The target is Protein GrpE from Pseudomonadota: MTEENRPQPDQPELTVTSESSVQETGENKARTPEQEGEAMPSLEQLLKKAELDAAEHYDAWLRAKAEGENIRKRAQMDVTNAHKYAIENFSTELLSVMDSLEAALAVENATVENFKSGMELTLKQLTATFAKFNIKQLSPQGEKFDPHLHQAMCMVESELPHNTVVQVMQKGYVLNDRVIRPALVSVSKGKES

The starting nanobody, numbered sequentially along its chain: EVQLLESGGGEVQPGGSLRLSCAASGFTVRFSQMSWYRQAPGKQREWVSHINVGGTTFYAESVKGRFTISRDNAKNTLYLQMSSLRAEDTAVYYCARMPQGIRGMEFVWGQGTLVTVKP

Predicted complex (target, then binder):
């Protein structure tokens, strides 16, 4: 409905049940119901109550509309902020990897063995960060070729069954359920003559 | 614009050597997956060699031990050193940038350079 109604559509009407409405009677007690505190509401009283009820419903509608608008505005701001800072937690975790690399490069007189150990430790840190953020590595050597995850560079003759990954030229990566980069692979065409 | 230009082909005797070059423009060879392919007369193009971003090299079984892929990052150039050449190595050789699954990193071929091994 537009912001204006229709309503009267019918309604539920005016909805007084008969047992409570009616006609003035000459009773004198004339009639059953005007009476005694048992008095029936007059037509004027029923109209005034209906008008007050309508005003209350309109006020409630206006408050609900205003609250809905405020919720929508806040939700829009929250979405904007989420986009703006989407990588904040990941970036923060990467700072320790950066620090480890800088510390390794600052070591004087490091042996090749010491450097290799430092590089391996830093790689483990990065791998743990990827896992924490649901980034999975694809290194599918020996697995069945899957065109959703892998990109075939060539087909090669091999002892492996047809359509099996023989070599991984570049590892792939998946974020949650989305492939960021397919694995670049060679694929077996089987052993033929 | 992305371009690959092969050179260094020619005629050579069996057992001889050649070095093919592939000059790249419009992108950086150092950060690309680069390959050599070849196509002999009447045959389909076949893969020969690949060098990945990290510098690891890969070779087709038919050329292992005879061919060496390398790159010169300062010249933005890919090389294929061929030695112990055989008649079956006669082909047009193509340099290629392999796709990396990223928009803007599409497959690109060069124009090819002919290598002929004659008795």
């Amino acid at each position: 409905m537009t912001e204006e109604n229709r309503p009267q559509p019918d309604q539920p009407e005016l909805t007084v049940t008969s047992e409570s409405s009616v006609q003035e009677t000459g009773e004198n007690k004339a009639r059953t119901p005007e009476q005694e505190g048992e008095a029936m509401p007059s037509l004027e009283q029923l109209l005034k109550k209906a008008e007050l009820d309508a005003a209350e419903h309109y006020d409630a509608w206006l408050r609900a509309k205003a609250e809905g608008e405020n919720i929508r505005k806040r939700a829009q701001m929250d979405v904007t902020n989420a986009h703006k800072y989407a990588i904040e937690n990941f970036s923060t975790e990467l700072l320790s990897v950066m620090d480890s690399l800088e510390a390794a490069l600052a070591v004087e007189n490091a042996t090749v063995e010491n450097f290799k150990s430092g590089m391996e430790l830093t790689l483990k840190q990065l791998t743990a960060t990827f896992a924490k953020f649901n980034i999975k590595q694809l290194s599918p050597q020996g697995e069945k070729f899957d065109p959703h995850l892998h990109q075939a560079m060539c087909m090669v003759e091999s002892e492996l069954p047809h359509n099996t990954v023989v070599q991984v030229m570049q590892k792939g990566y998946v974020l949650n359920d989305r492939v960021i980069r397919p694995a670049l692979v060679s694929v077996s065409k089987g052993k033929e003559s | 614009e992305v371009q690959l230009l092969e050179s260094g082909g020619g005629e050579v005797q069996p057992g001889g050597s050649l070095r093919l070059s592939c000059a790249a423009s419009g992108f950086t060879v150092r950060f690309s997956q680069m390959s050599w392919y070849r196509q002999a007369p009447g045959k389909q193009r076949e893969w020969v060699s690949h060098i990945n971003v990290g510098g690891t090299t890969f070779y087709a079984e038919s050329v292992k031990g005879r061919f060496t892929i390398s790159r010169d990052n300062a010249k933005n150039t890919l090389y294929l050193q061929m030695s112990s050449l055989r008649a079956e190595d006669t082909a047009v050789y193509y340099c290629a940038r392999m796709p990396q699954g990223i928009r803007g990193m599409e497959f690109v071929w060069g124009q090819g350079t002919l290598v002929t091994v004659k008795p």

Every structure and binding outcome described here is computed rather than measured.

Problem: With the starting nanobody as the template, what does Q100A in CDR3 do?

Solution: The candidate is a poorer predicted binder. Q100 only grazes target Q170 and R181, yet alanine leaves no reliably modelled complex. Such light contacts do not explain the loss.

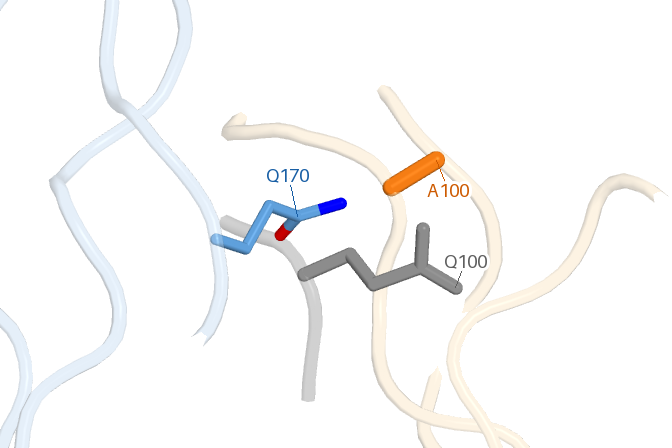
Q100A beside target Q170, with the old side chain gray, the new one orange and the target blue. These views use one predicted model apiece and draw its polar contacts as dashes; some don't hold up in repeat predictions, and the text doesn't count them.

Problem: How does F58S in CDR2 fare?

Solution: It underperforms in silico. The phenylalanine rests against target M169, and with serine the nanobody's placement becomes uncertain. A small polar group probably cannot cover the methionine as the ring does.

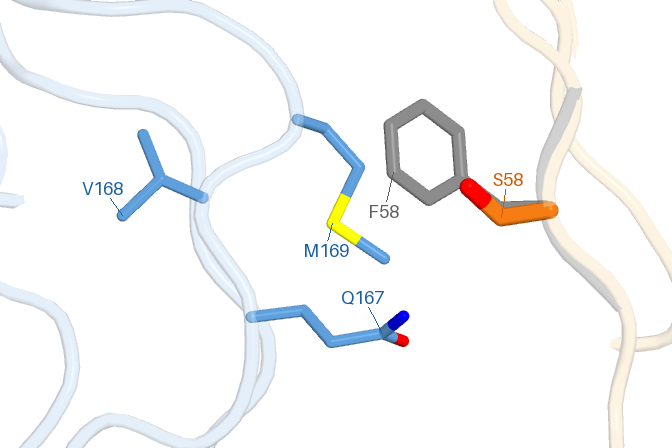
F58S laid onto the earlier pose, with target Q167, V168 and M169.

Problem: What follows from M98I in CDR3?

Solution: This candidate outperforms the template in silico and replaces it. Both side chains lie against target M153 and L184, but the stiffer, branched isoleucine may fit that hydrophobic patch better. Elsewhere, binder Q33 and the backbone of binder V53 gain hydrogen bonds to target Q170, and binder F58 reaches target V168.

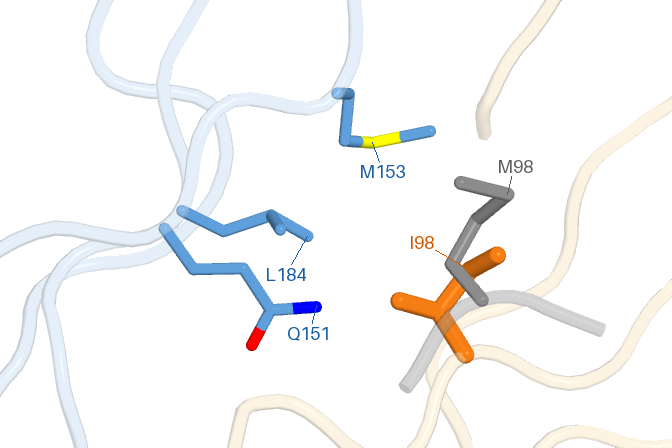
M98I with target Q151, M153 and L184.

Problem: Does adding G101Q in CDR3 change anything?

Solution: Predicted binding is about level, so the template stays. The glycine's backbone hydrogen bond to target Q151 gives way to glutamine packing against target R181. Binder W47 gains target V156, while binder V53 and Q100 lose contacts around target Q170 and K171. The gains and losses may cancel.

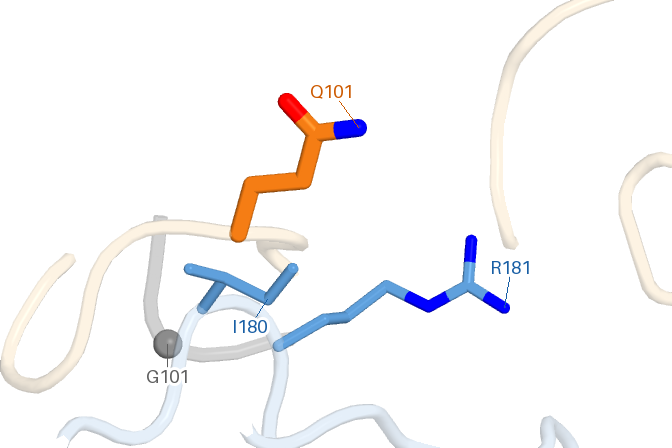
G101Q with target I180 and R181, the old binder laid onto the new pose.

Problem: What about Q100P in CDR3?

Solution: The mutation gives a poorer predicted binder. In this template, Q100 hydrogen-bonds to the target backbone at Q170, K171 and P182, and lies against target Q170, R181 and L184. Proline cannot donate hydrogen bonds and merely brushes R181. Binder Q33, V53 and G101 also lose their hydrogen bonds to the target.

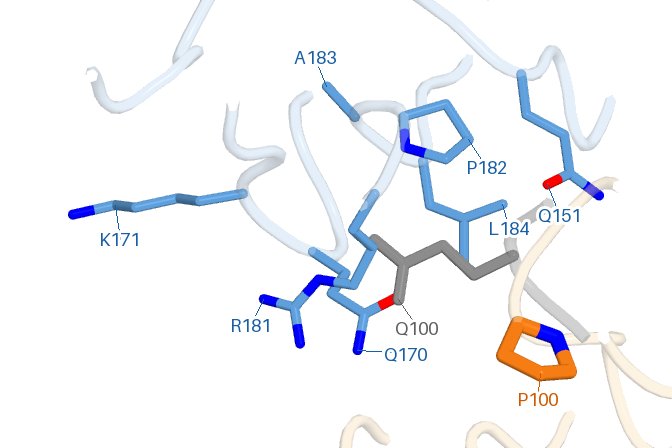
Q100P with target Q151, Q170, K171 and R181 through L184.

Problem: How does S35M in CDR1 compare?

Solution: It underperforms badly in silico. The serine only skims target M153, and methionine yields no dependable pose. There may be too little room here for a long side chain.

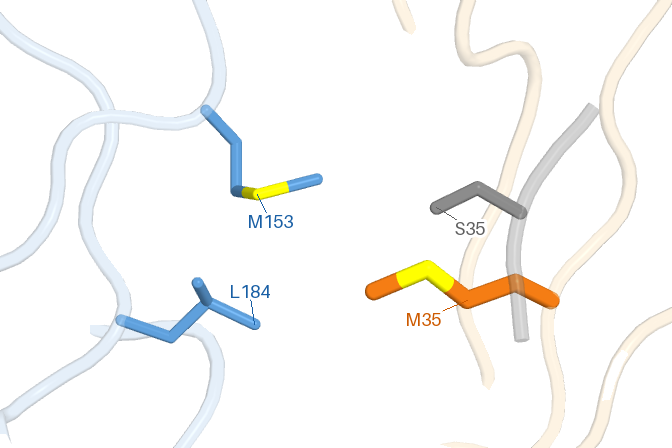
S35M with target M153 and L184.

Problem: Where does F58T in CDR2 rank?

Solution: The candidate is a far poorer predicted binder. F58 now covers target V168 and M169, whereas threonine leaves the docking unresolved, probably because it is too short to span them.

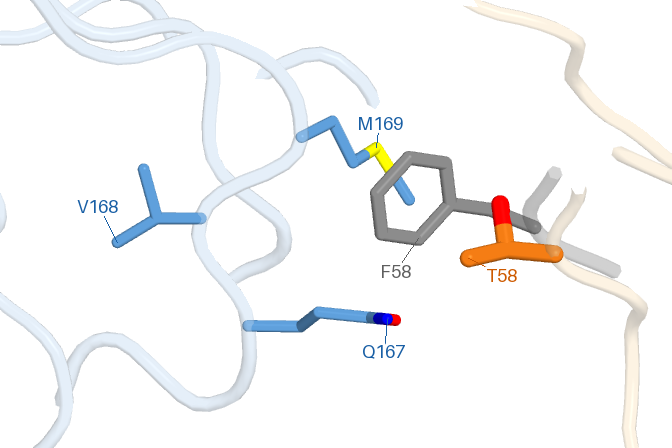
F58T with target Q167, V168 and M169.

Problem: What happens with H50I in CDR2?

Solution: In silico, it underperforms by a wide margin. Histidine sits against target M153 and M169, and isoleucine produces no convincing complex. Hydrophobicity alone seems insufficient beside these methionines, and the ring's flat shape or polar nitrogens may matter.

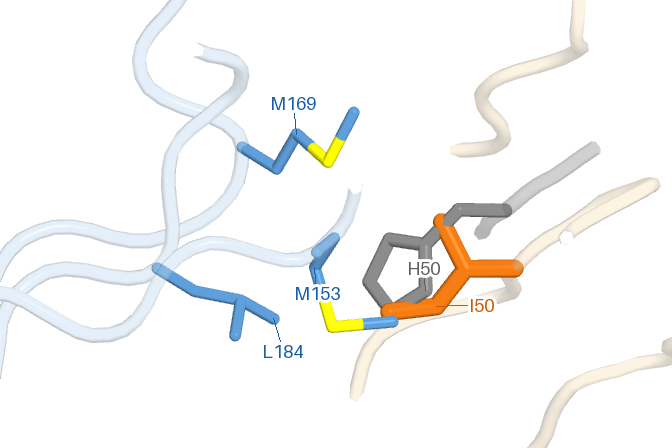
H50I with target M153, M169 and L184.

Problem: What is the effect of P99T in CDR3?

Solution: The result is a better predicted binder, so the template now carries M98I and P99T. Neither residue at position 99 touches the target consistently in this comparison, suggesting an indirect effect, perhaps from freeing the loop's backbone. Binder Q100 gains a hydrogen bond to target Q151, binder M105 settles against that same residue, and binder W47 reaches target V156. Binder V53 and Q100 give up contacts around target Q170 and K171.

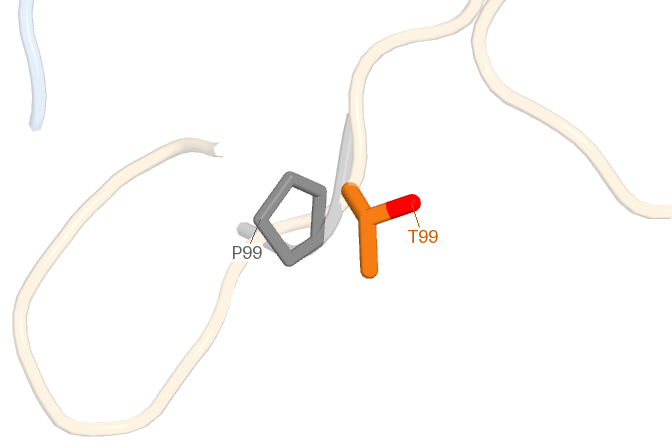
P99T, with no target residue near enough to draw.

Problem: How does this template respond to F58I in CDR2?

Solution: The candidate underperforms heavily in silico. Phenylalanine spans target Q167, V168 and M169, and the isoleucine variant cannot be placed with confidence. Since isoleucine is also hydrophobic, the ring's breadth probably matters along this strand.

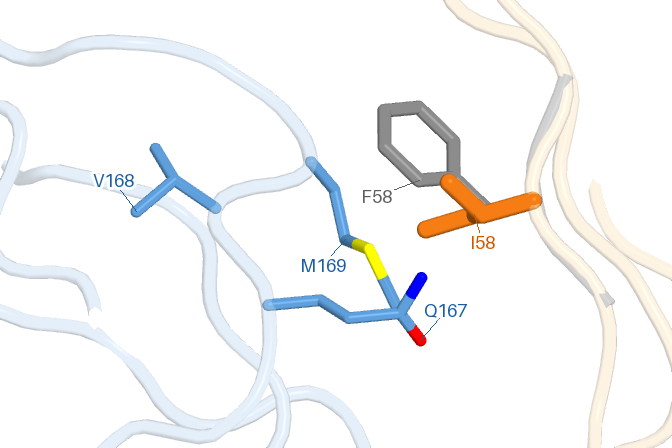
F58I laid onto the earlier pose, with target Q167, V168 and M169.

Problem: What does N52R in CDR2 produce?

Solution: It produces a much poorer predicted binder. Asparagine hydrogen-bonds to the backbone of target M169, while arginine gives no trustworthy pose. A bond to a strand's backbone demands precise spacing, which the long, charged side chain probably cannot match.

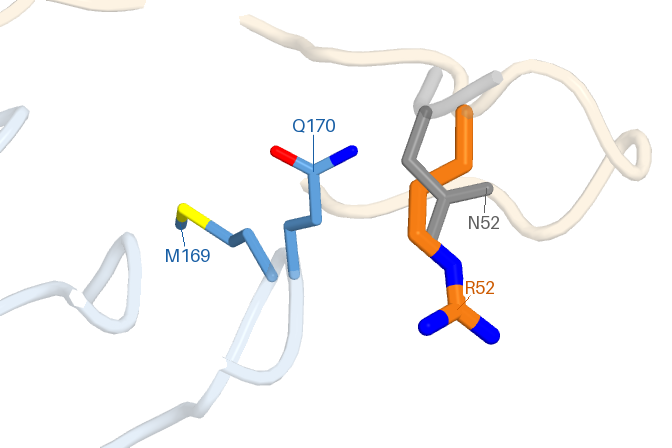
N52R with target M169 and Q170.

Problem: How does F58S fare with M98I and P99T present?

Solution: It underperforms severely in silico. The ring that covers target Q167 through M169 is gone, and again no reliable complex emerges. The CDR3 mutations apparently cannot make up for this loss in CDR2.

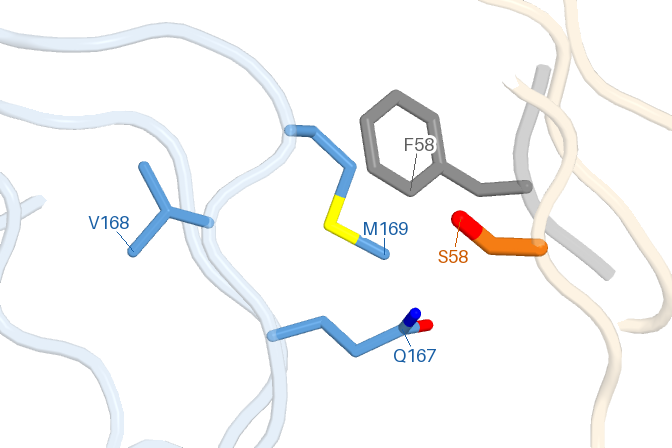
F58S with target Q167, V168 and M169.

Problem: And how does Q100A fare on the same template?

Solution: It outperforms the template in silico and is carried forward. Glutamine hydrogen-bonds to target Q151 and the backbone of target P182, and leans on target R181 and L184. Alanine keeps only the L184 contact, and binder Q33 loses its hydrogen bond to target Q170. In exchange, the backbone of binder G101 bonds to target Q151, and binder I102 meets target V179.

The same mutation underperforms in silico on the starting nanobody, so its value depends on context. The smaller residue may let the loop settle only once M98I, P99T or both have reshaped it.

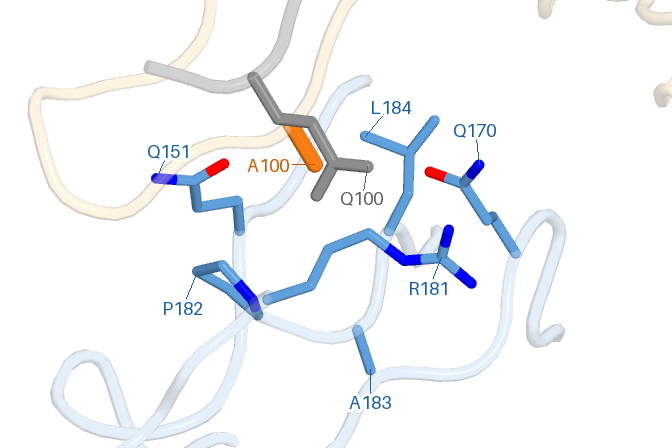
Q100A with target Q151, Q170 and R181 through L184.

Problem: What comes of G101L in CDR3?

Solution: A poorer predicted binder results. Glycine's backbone hydrogen bond to target Q151 disappears, leucine scarcely reaches target Q151 and P182, and binder F58 loses target V168. Unlike the earlier glutamine, tested on another template, leucine seems to find no compensating contact.

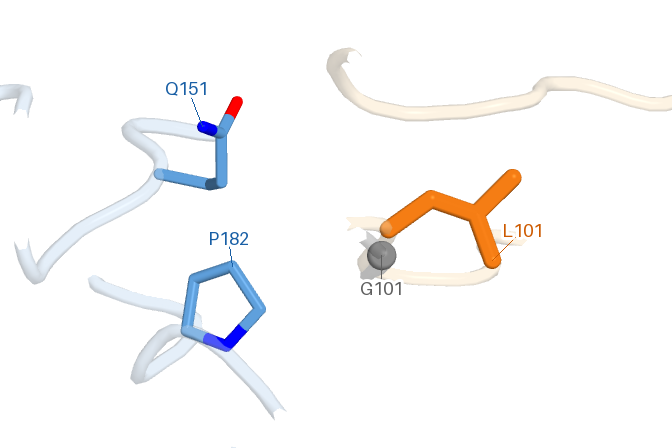
G101L with target Q151 and P182.

Problem: Where does Q33V in CDR1 leave the nanobody?

Solution: It is a far poorer predicted binder. Glutamine lies against target Q170 and L184, and valine leaves the binding pose in doubt. The shorter, branched side chain probably lacks the necessary reach.

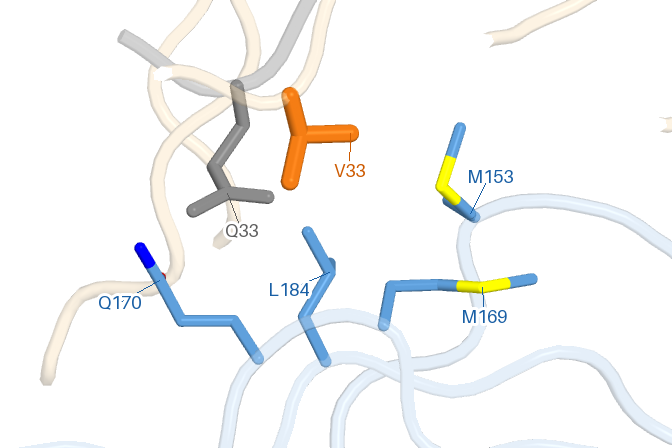
Q33V with target M153, M169, Q170 and L184.

The best candidate carries M98I, P99T and Q100A, and is a far better predicted binder than the start, with a confidently modelled interface: EVQLLESGGGEVQPGGSLRLSCAASGFTVRFSQMSWYRQAPGKQREWVSHINVGGTTFYAESVKGRFTISRDNAKNTLYLQMSSLRAEDTAVYYCARITAGIRGMEFVWGQGTLVTVKP

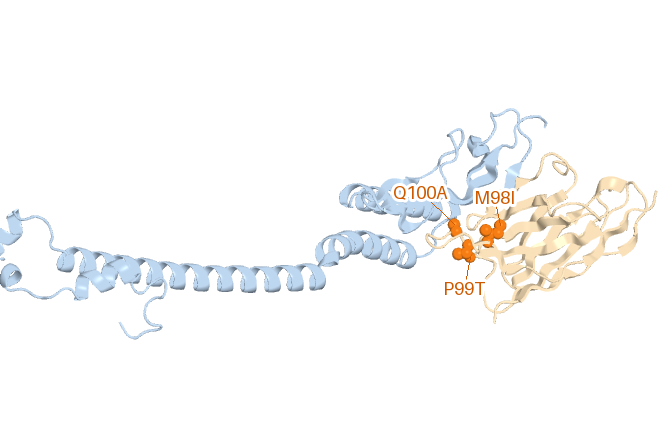
The final complex, with the target pale blue, the binder pale orange and the mutated side chains as orange spheres.

The predictions favor a binder that covers GrpE's largely strand-built surface around M153, M169 and L184. On the binder, rings at W47, H50 and F58 surround target M169, while hydrophobic I98, M105 and F107 meet target M153. Binder Y37 and N52 hydrogen-bond to the backbone of target M153 and M169, respectively, and the long side chain of binder Q33 reaches target Q170 and L184.

In CDR3, the predictions favor isoleucine at 98, threonine over proline at 99 and, in that setting, alanine at 100. Glycine at 101 supplies a backbone hydrogen bond, and I102 covers target V179 and I180. They disfavor replacing the binder's rings at 50 or 58 with non-aromatic residues, lengthening S35 or N52, shortening Q33, and placing proline at 100 or leucine at 101.